Fitting an antibody to 8-oxo-dGTP diphosphatase

This site on 8-oxo-dGTP diphosphatase from Sphingomonadales posed a mixed chemical problem: aromatic rings, exposed loop backbone and charges of both signs lay close together. The binder was an antibody variable fragment, numbered here sequentially along each chain. All structures and effects on binding came from computation, not experiment.

Target sequence: MHGDFLQKNPTNRIVVAAALMSPTGKVLLQRCPSGHPHAGLWEFPGGKVEKDETLETALIRELWEELGITIAARDLEPLVFSSDRDQRTSERSPYVILLYTCRFWDGEPRPLEGQEIAWFDRSTMDSLAMPPLDIPLAHKLNETR

Starting antibody: VH: QVQLQESGPGLVKPSETLSLTCTVSGFSLTSAIVHWVRQAPGKGLEWLGVISYTGNTEYNTPFTSRLTISVDTSKNQFSLKLSSVTAADTAVYYCAREKRGVLKHWGQGTLVTVSS VL: EIVLTQSPDFQSVTPKEKVTITCRASQSVEKELHWYQQKPDQSPKLLIKHASILMSGIPSRFSGSGSGTDFTLTINSLEAEDAATYYCQQSYSNPLTFGQGTKLEIK

Modelled complex:
Amino acid sequence: MHGDFLQKNPTNRIVVAAALMSPTGKVLLQRCPSGHPHAGLWEFPGGKVEKDETLETALIRELWEELGITIAARDLEPLVFSSDRDQRTSERSPYVILLYTCRFWDGEPRPLEGQEIAWFDRSTMDSLAMPPLDIPLAHKLNETR
Amino acid sequence: QVQLQESGPGLVKPSETLSLTCTVSGFSLTSAIVHWVRQAPGKGLEWLGVISYTGNTEYNTPFTSRLTISVDTSKNQFSLKLSSVTAADTAVYYCAREKRGVLKHWGQGTLVTVSS
Amino acid sequence: EIVLTQSPDFQSVTPKEKVTITCRASQSVEKELHWYQQKPDQSPKLLIKHASILMSGIPSRFSGSGSGTDFTLTINSLEAEDAATYYCQQSYSNPLTFGQGTKLEIK
């Protein structure tokens, strides 16, 4: 029997993130404030999935909290995931980041958690300093142009 | 108070382009997702497409070759152009504002008749 | 695309009676199903969002239920002003689609 309808006590932590996309090929990224493990690095907005949340509900909640925008679940399109491959190099729990694309939201993104936000051309994301798990996400997003 | 108002010519000749404007007030275009929906006389509602304030669009499949939806944020206006019209495009055209996935506020609609 | 099929297409109803309109989706739309009322020469008016949440200003005789593929709009004590065409609409995926409509008339 393939698959399990319910996992108990999973070791991976699930993070959801969004590529908020403009019609001209720009993507919104945010930069961690100083004092964080990824300070100074550009990352996709998002966060950890909490108990009893769907992936889409968690992402909608995180984007509201971080950016003050509201999103319908139908406008979240799954794209790619990135996961920890070498646990020996990290003190953190292993993560899986699930990246969605999103072309529709209500409101103007604002940096509500002390972060910096900026729009980048997808073609230039390879030159940005990004967290290790965000790099494959940005690469895949650039390929889908 | 949120308001949407459709405007444009009520009569369009076959093969020409139908052009409509939705003027909005009571909310900022920077927070708006606007849909276009039409209803042929005596018929049901047909979704045409959607536009975000950044200009992203998505069109219903039958219309992808003929439909253009655009936004002019300086005028608080959304526009619809449907090219190469026929009598089958005769309908009442609505713009509607989406909030959290739901078409909450509707314009009053404008009838467009395609006739010689 | 997700097809919404309403039942019945038409119903003639005596005032004060209970009316039930159903909407069946061709695949699960979870709770992303909404109900609109449209009177002649008027735009659609949102009655119920997300299957069961009654919009502000809508009389409490209207209620909605369902999840997944099967949804119901109920009018518990029909009034003359409720004569209209009713549409379900899904927002689970694009393209947004509407049911074919249910026309209610007063006997």

The first design changed heavy-chain serine 31 to aspartate in the CDR-H1 loop, where serine rested against the target's Gly107. By the model's reckoning, it bound far more weakly than the start. No reliable pose emerged, perhaps because the target's nearby Asp106 repelled the added charge.

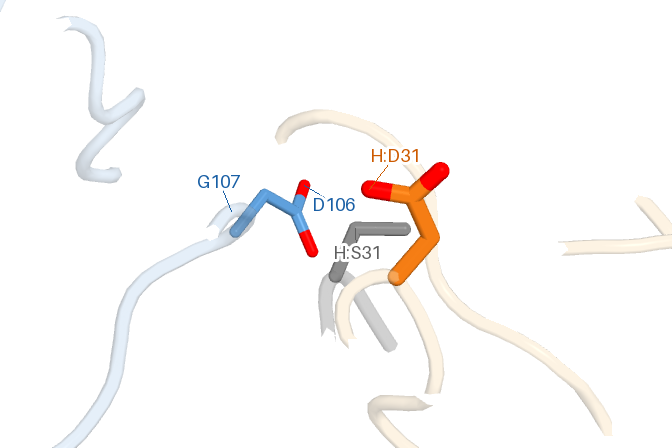
Heavy-chain serine 31 (gray) to aspartate (orange), with target Asp106 and Gly107 in blue. The close-ups each come from a single predicted structure, whose polar contacts are dashed; only those that persist from model to model count as bonds in the text.

In CDR-H2, heavy-chain serine 52 to threonine altered a contact with the target's Phe104. Predicted binding went down sharply. The complex could not be placed with confidence, which suggested little room for an extra methyl group.

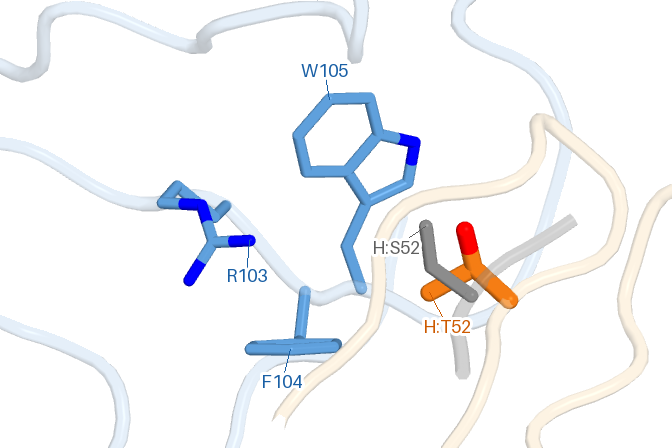
Heavy-chain serine 52 to threonine, with target Arg103, Phe104 and Trp105.

Light-chain asparagine 94 to tryptophan replaced a CDR-L3 residue that hydrogen-bonded to the target's Arg74. This seemed neutral in the model and was not kept. Tryptophan lay against target Arg74 and Phe104 and hydrogen-bonded to Asp75, but light-chain Leu96 lost touch with Arg74, possibly offsetting the gains.

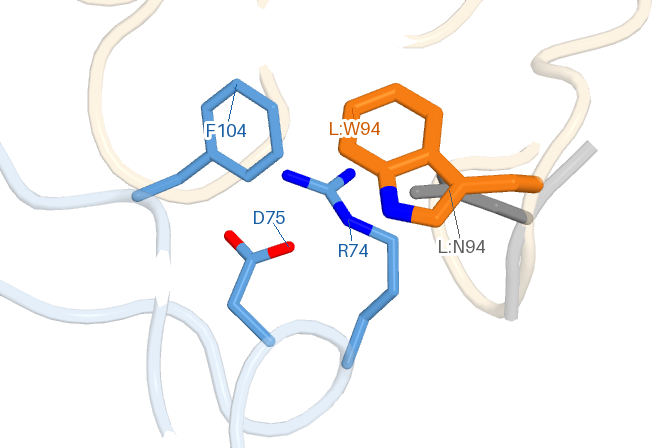
Light-chain asparagine 94 to tryptophan, with target Arg74, Asp75 and Phe104.

Heavy-chain isoleucine 33 to histidine changed a CDR-H1 side chain nestled against the target's Phe104, Trp105 and Asp106. The model judged it a weaker binder than the start. Histidine hydrogen-bonded to Asp106 and the Trp105 backbone, but heavy-chain Arg97 lost its salt bridge to Asp106. The new bonds may not have repaid that loss and the cost of burying a polar ring.

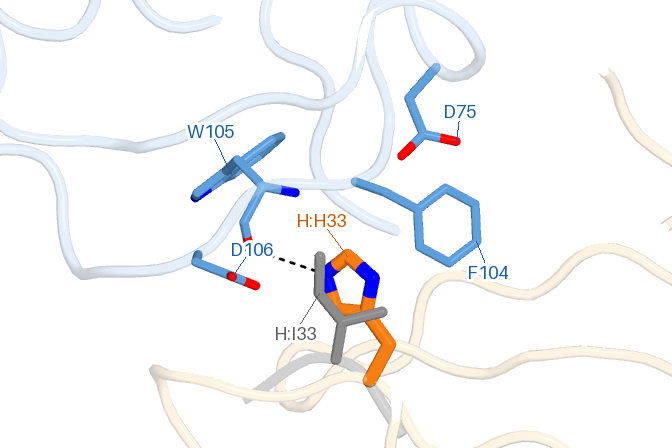
Heavy-chain isoleucine 33 to histidine, with target Phe104, Trp105 and Asp106.

Next came light-chain serine 91 to glycine, where the CDR-L3 backbone hydrogen-bonded to the target's Arg74. Computed binding went up, making this the best design so far. The backbone bond survived, although light-chain Asn94 lost its own bond to Arg74. The contacts did not explain the gain; glycine may have let the loop settle more comfortably.

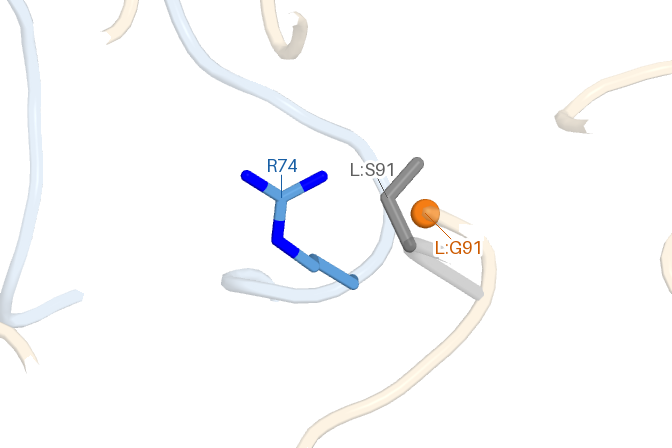
Light-chain serine 91 to glycine, with target Arg74.

On that background, heavy-chain serine 31 to glycine trimmed a residue that touched the target's Gly107 and now shared a backbone hydrogen bond with it. This seemed to help modelled binding and was carried forward. Glycine kept the bond, and heavy-chain Tyr53 gained one to target Trp105. Removing the side chain plausibly eased the approach of the two backbones.

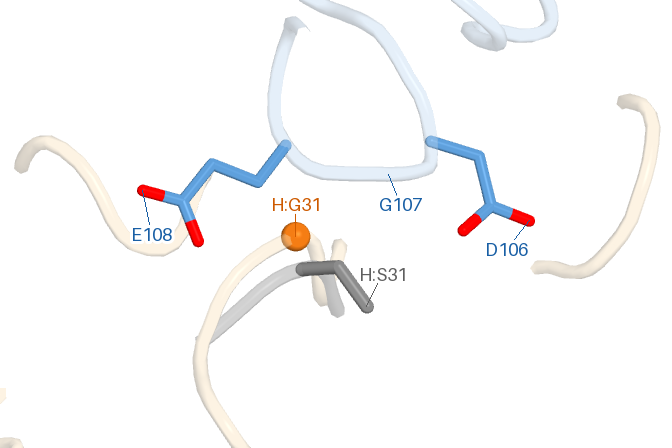
Heavy-chain serine 31 to glycine, with target Asp106, Gly107 and Glu108.

Light-chain asparagine 94 to serine shortened a residue that by now only grazed the target's Arg74 and Asp75. The variant was predicted to bind far more weakly than the best design so far. Serine held no lasting contact, and losses elsewhere included the salt bridge from heavy-chain Glu58 to target Arg103. The antibody may have shifted, since local contacts hardly explained such a drop.

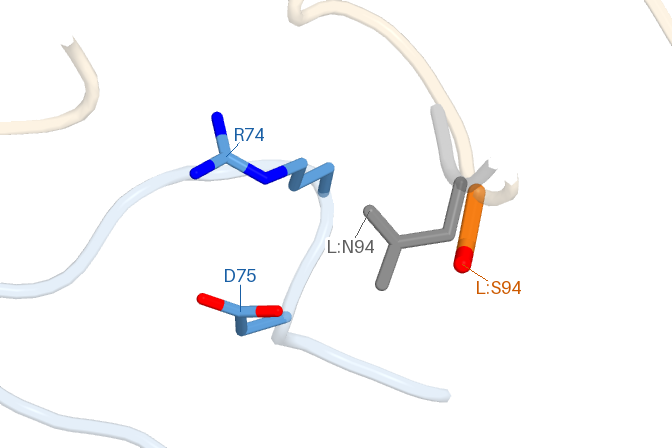
Light-chain asparagine 94 to serine, with target Arg74 and Asp75.

In CDR-H3, heavy-chain glutamate 98 to glutamine neutralized a charge that paired with the target's Arg74 but also sat near its Asp75. Expected binding fell steeply, and the model found no dependable pose. The salt bridge probably mattered more than any relief from repulsion.

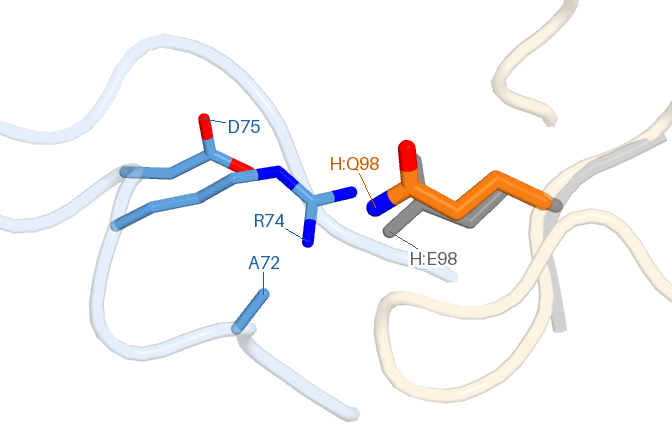
Heavy-chain glutamate 98 to glutamine, overlaid on the earlier design's pose, with target Ala72, Arg74 and Asp75.

Heavy-chain asparagine 56 to tyrosine replaced a CDR-H2 residue that hydrogen-bonded to the target backbone at Met21 and Arg103 and touched Pro23 and Phe104. This appeared to hurt predicted binding badly. Tyrosine touched more of the target and hydrogen-bonded to Arg103, but both backbone bonds vanished, as did the links from heavy-chain Thr57 and Glu58 to Arg103. The ring likely disrupted a closely fitted polar network.

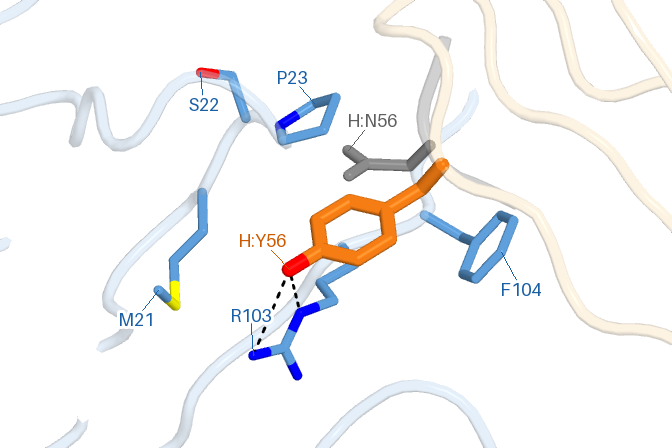
Heavy-chain asparagine 56 to tyrosine, with target Met21, Pro23, Arg103 and Phe104.

Light-chain glycine 91 to arginine revisited the backbone contact with the target's Arg74. By the model's estimate, this was a much weaker binder. Its pose was uncertain, but a long, positive side chain could have both crowded and repelled Arg74.

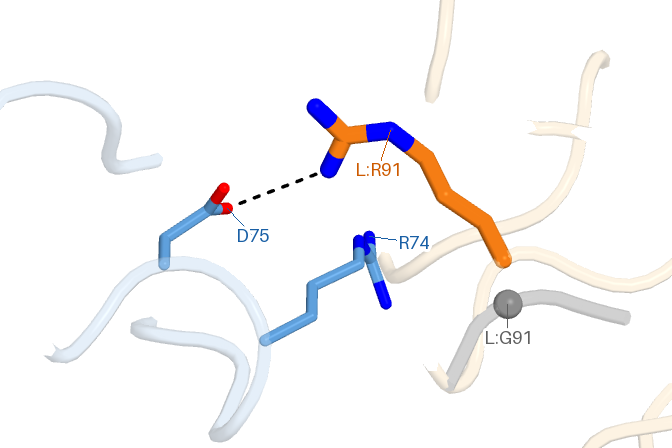
Light-chain glycine 91 to arginine, with target Arg74 and Asp75.

Heavy-chain glycine 31 to alanine added a methyl group beside the backbone bond to the target's Gly107. Computed binding went down. Alanine kept the bond and touched Gly107, but heavy-chain Thr30 lost contact with target Glu108. Together with serine and aspartate, this suggested that even a small side chain was a burden here.

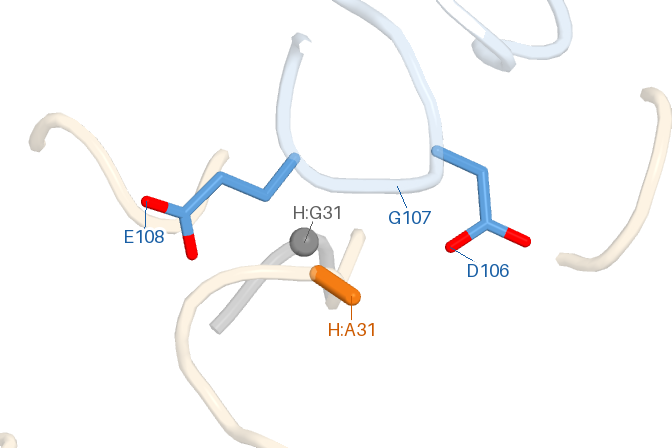
Heavy-chain glycine 31 to alanine, with target Asp106, Gly107 and Glu108.

Heavy-chain histidine 35 to aspartate altered a CDR-H1 residue that just brushed the target's Arg74. In the model, this seemed very damaging to binding, leaving no trustworthy pose. So faint a contact offered little explanation, though histidine may have supported the surrounding antibody loops.

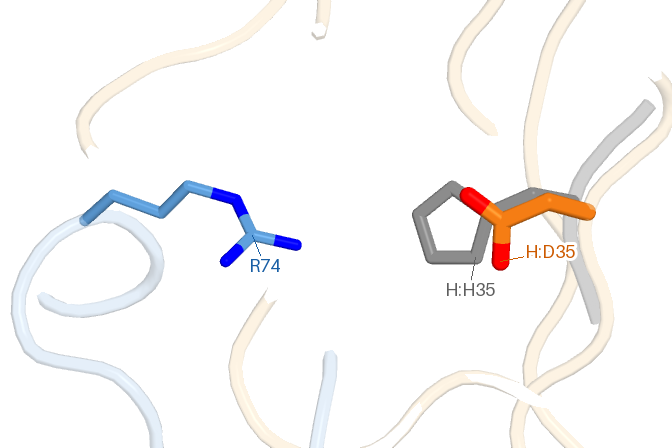
Heavy-chain histidine 35 to aspartate, with target Arg74.

Heavy-chain threonine 54 to methionine lengthened a CDR-H2 side chain resting on the target's Pro23. The model rated it a stronger binder than the best design so far, and it was kept. Methionine reached target Ser22, Trp105 and Trp119 as well as Pro23, while heavy-chain Lys99 gained a salt bridge to target Asp106. The flexible, nonpolar side chain probably suited this patch of rings.

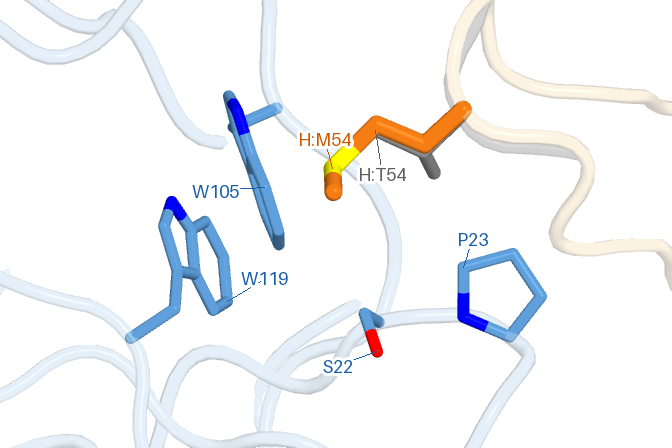
Heavy-chain threonine 54 to methionine, with target Ser22, Pro23, Trp105 and Trp119.

Heavy-chain lysine 99 to arginine swapped that CDR-H3 partner of the target's Asp106. Predicted binding stayed about level, so lysine remained. Arginine formed the same salt bridge, suggesting that either positive group served.

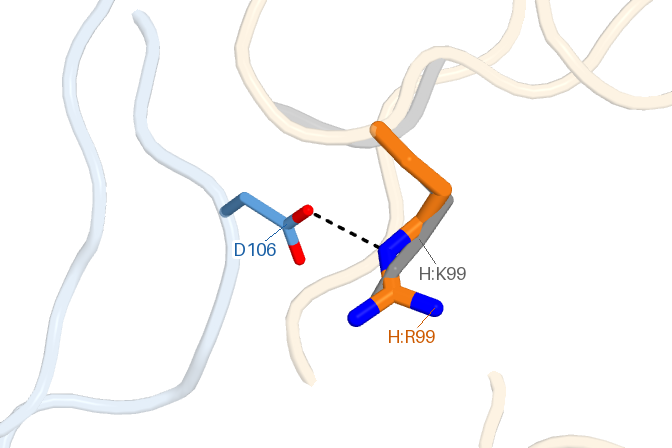
Heavy-chain lysine 99 to arginine, with target Asp106.

Heavy-chain valine 50 to tyrosine put a ring where CDR-H2 met the target's Phe104. This seemed to hurt modelled binding severely. No convincing pose emerged, possibly because tyrosine overfilled the space.

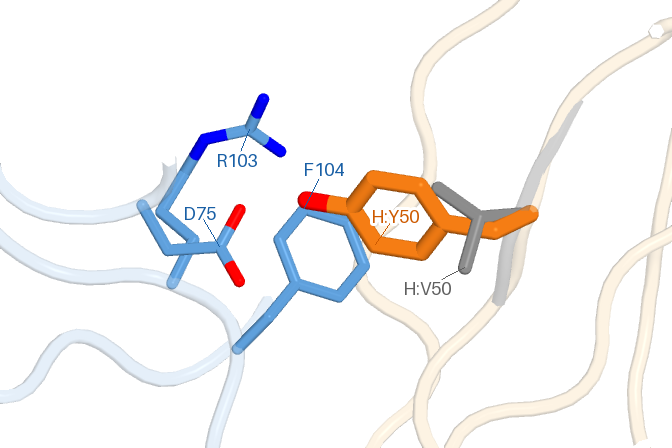
Heavy-chain valine 50 to tyrosine, overlaid on the earlier design's pose, with target Asp75, Arg103 and Phe104.

The best design overall combined light-chain serine 91 to glycine, heavy-chain serine 31 to glycine and heavy-chain threonine 54 to methionine. It was predicted to bind far better than the start, with a confidently modelled interface.

Final antibody: VH: QVQLQESGPGLVKPSETLSLTCTVSGFSLTGAIVHWVRQAPGKGLEWLGVISYMGNTEYNTPFTSRLTISVDTSKNQFSLKLSSVTAADTAVYYCAREKRGVLKHWGQGTLVTVSS VL: EIVLTQSPDFQSVTPKEKVTITCRASQSVEKELHWYQQKPDQSPKLLIKHASILMSGIPSRFSGSGSGTDFTLTINSLEAEDAATYYCQQGYSNPLTFGQGTKLEIK

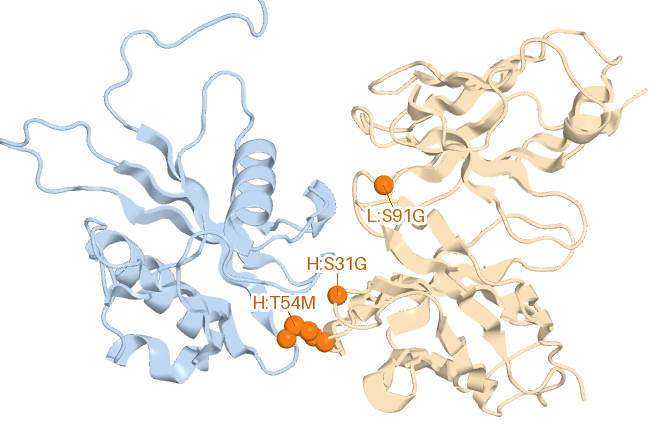
The final complex, with the target pale blue, the antibody pale orange and the side chains that differ from the start as orange spheres.

The predictions favored compact heavy-chain residues around the target's Phe104 (Ile33, Val50 and Ser52), with a longer nonpolar Met54 reaching the target's tryptophans. Heavy-chain Asn56 supplied an amide for the target backbone, while heavy-chain Glu58, Glu98 and a positive residue at 99 matched target Arg103, Arg74 and Asp106, respectively. Glycine was preferred at heavy-chain 31 and light-chain 91, where the backbone made the hydrogen bonds.

The predictions argued against charge at those glycines and, in the heavy chain, against extra bulk at 50, 52 or 56, histidine at 33 and neutralizing Glu98. Even lightly engaged positions called for care, as both heavy-chain Asp35 and light-chain Ser94 were strongly disfavored.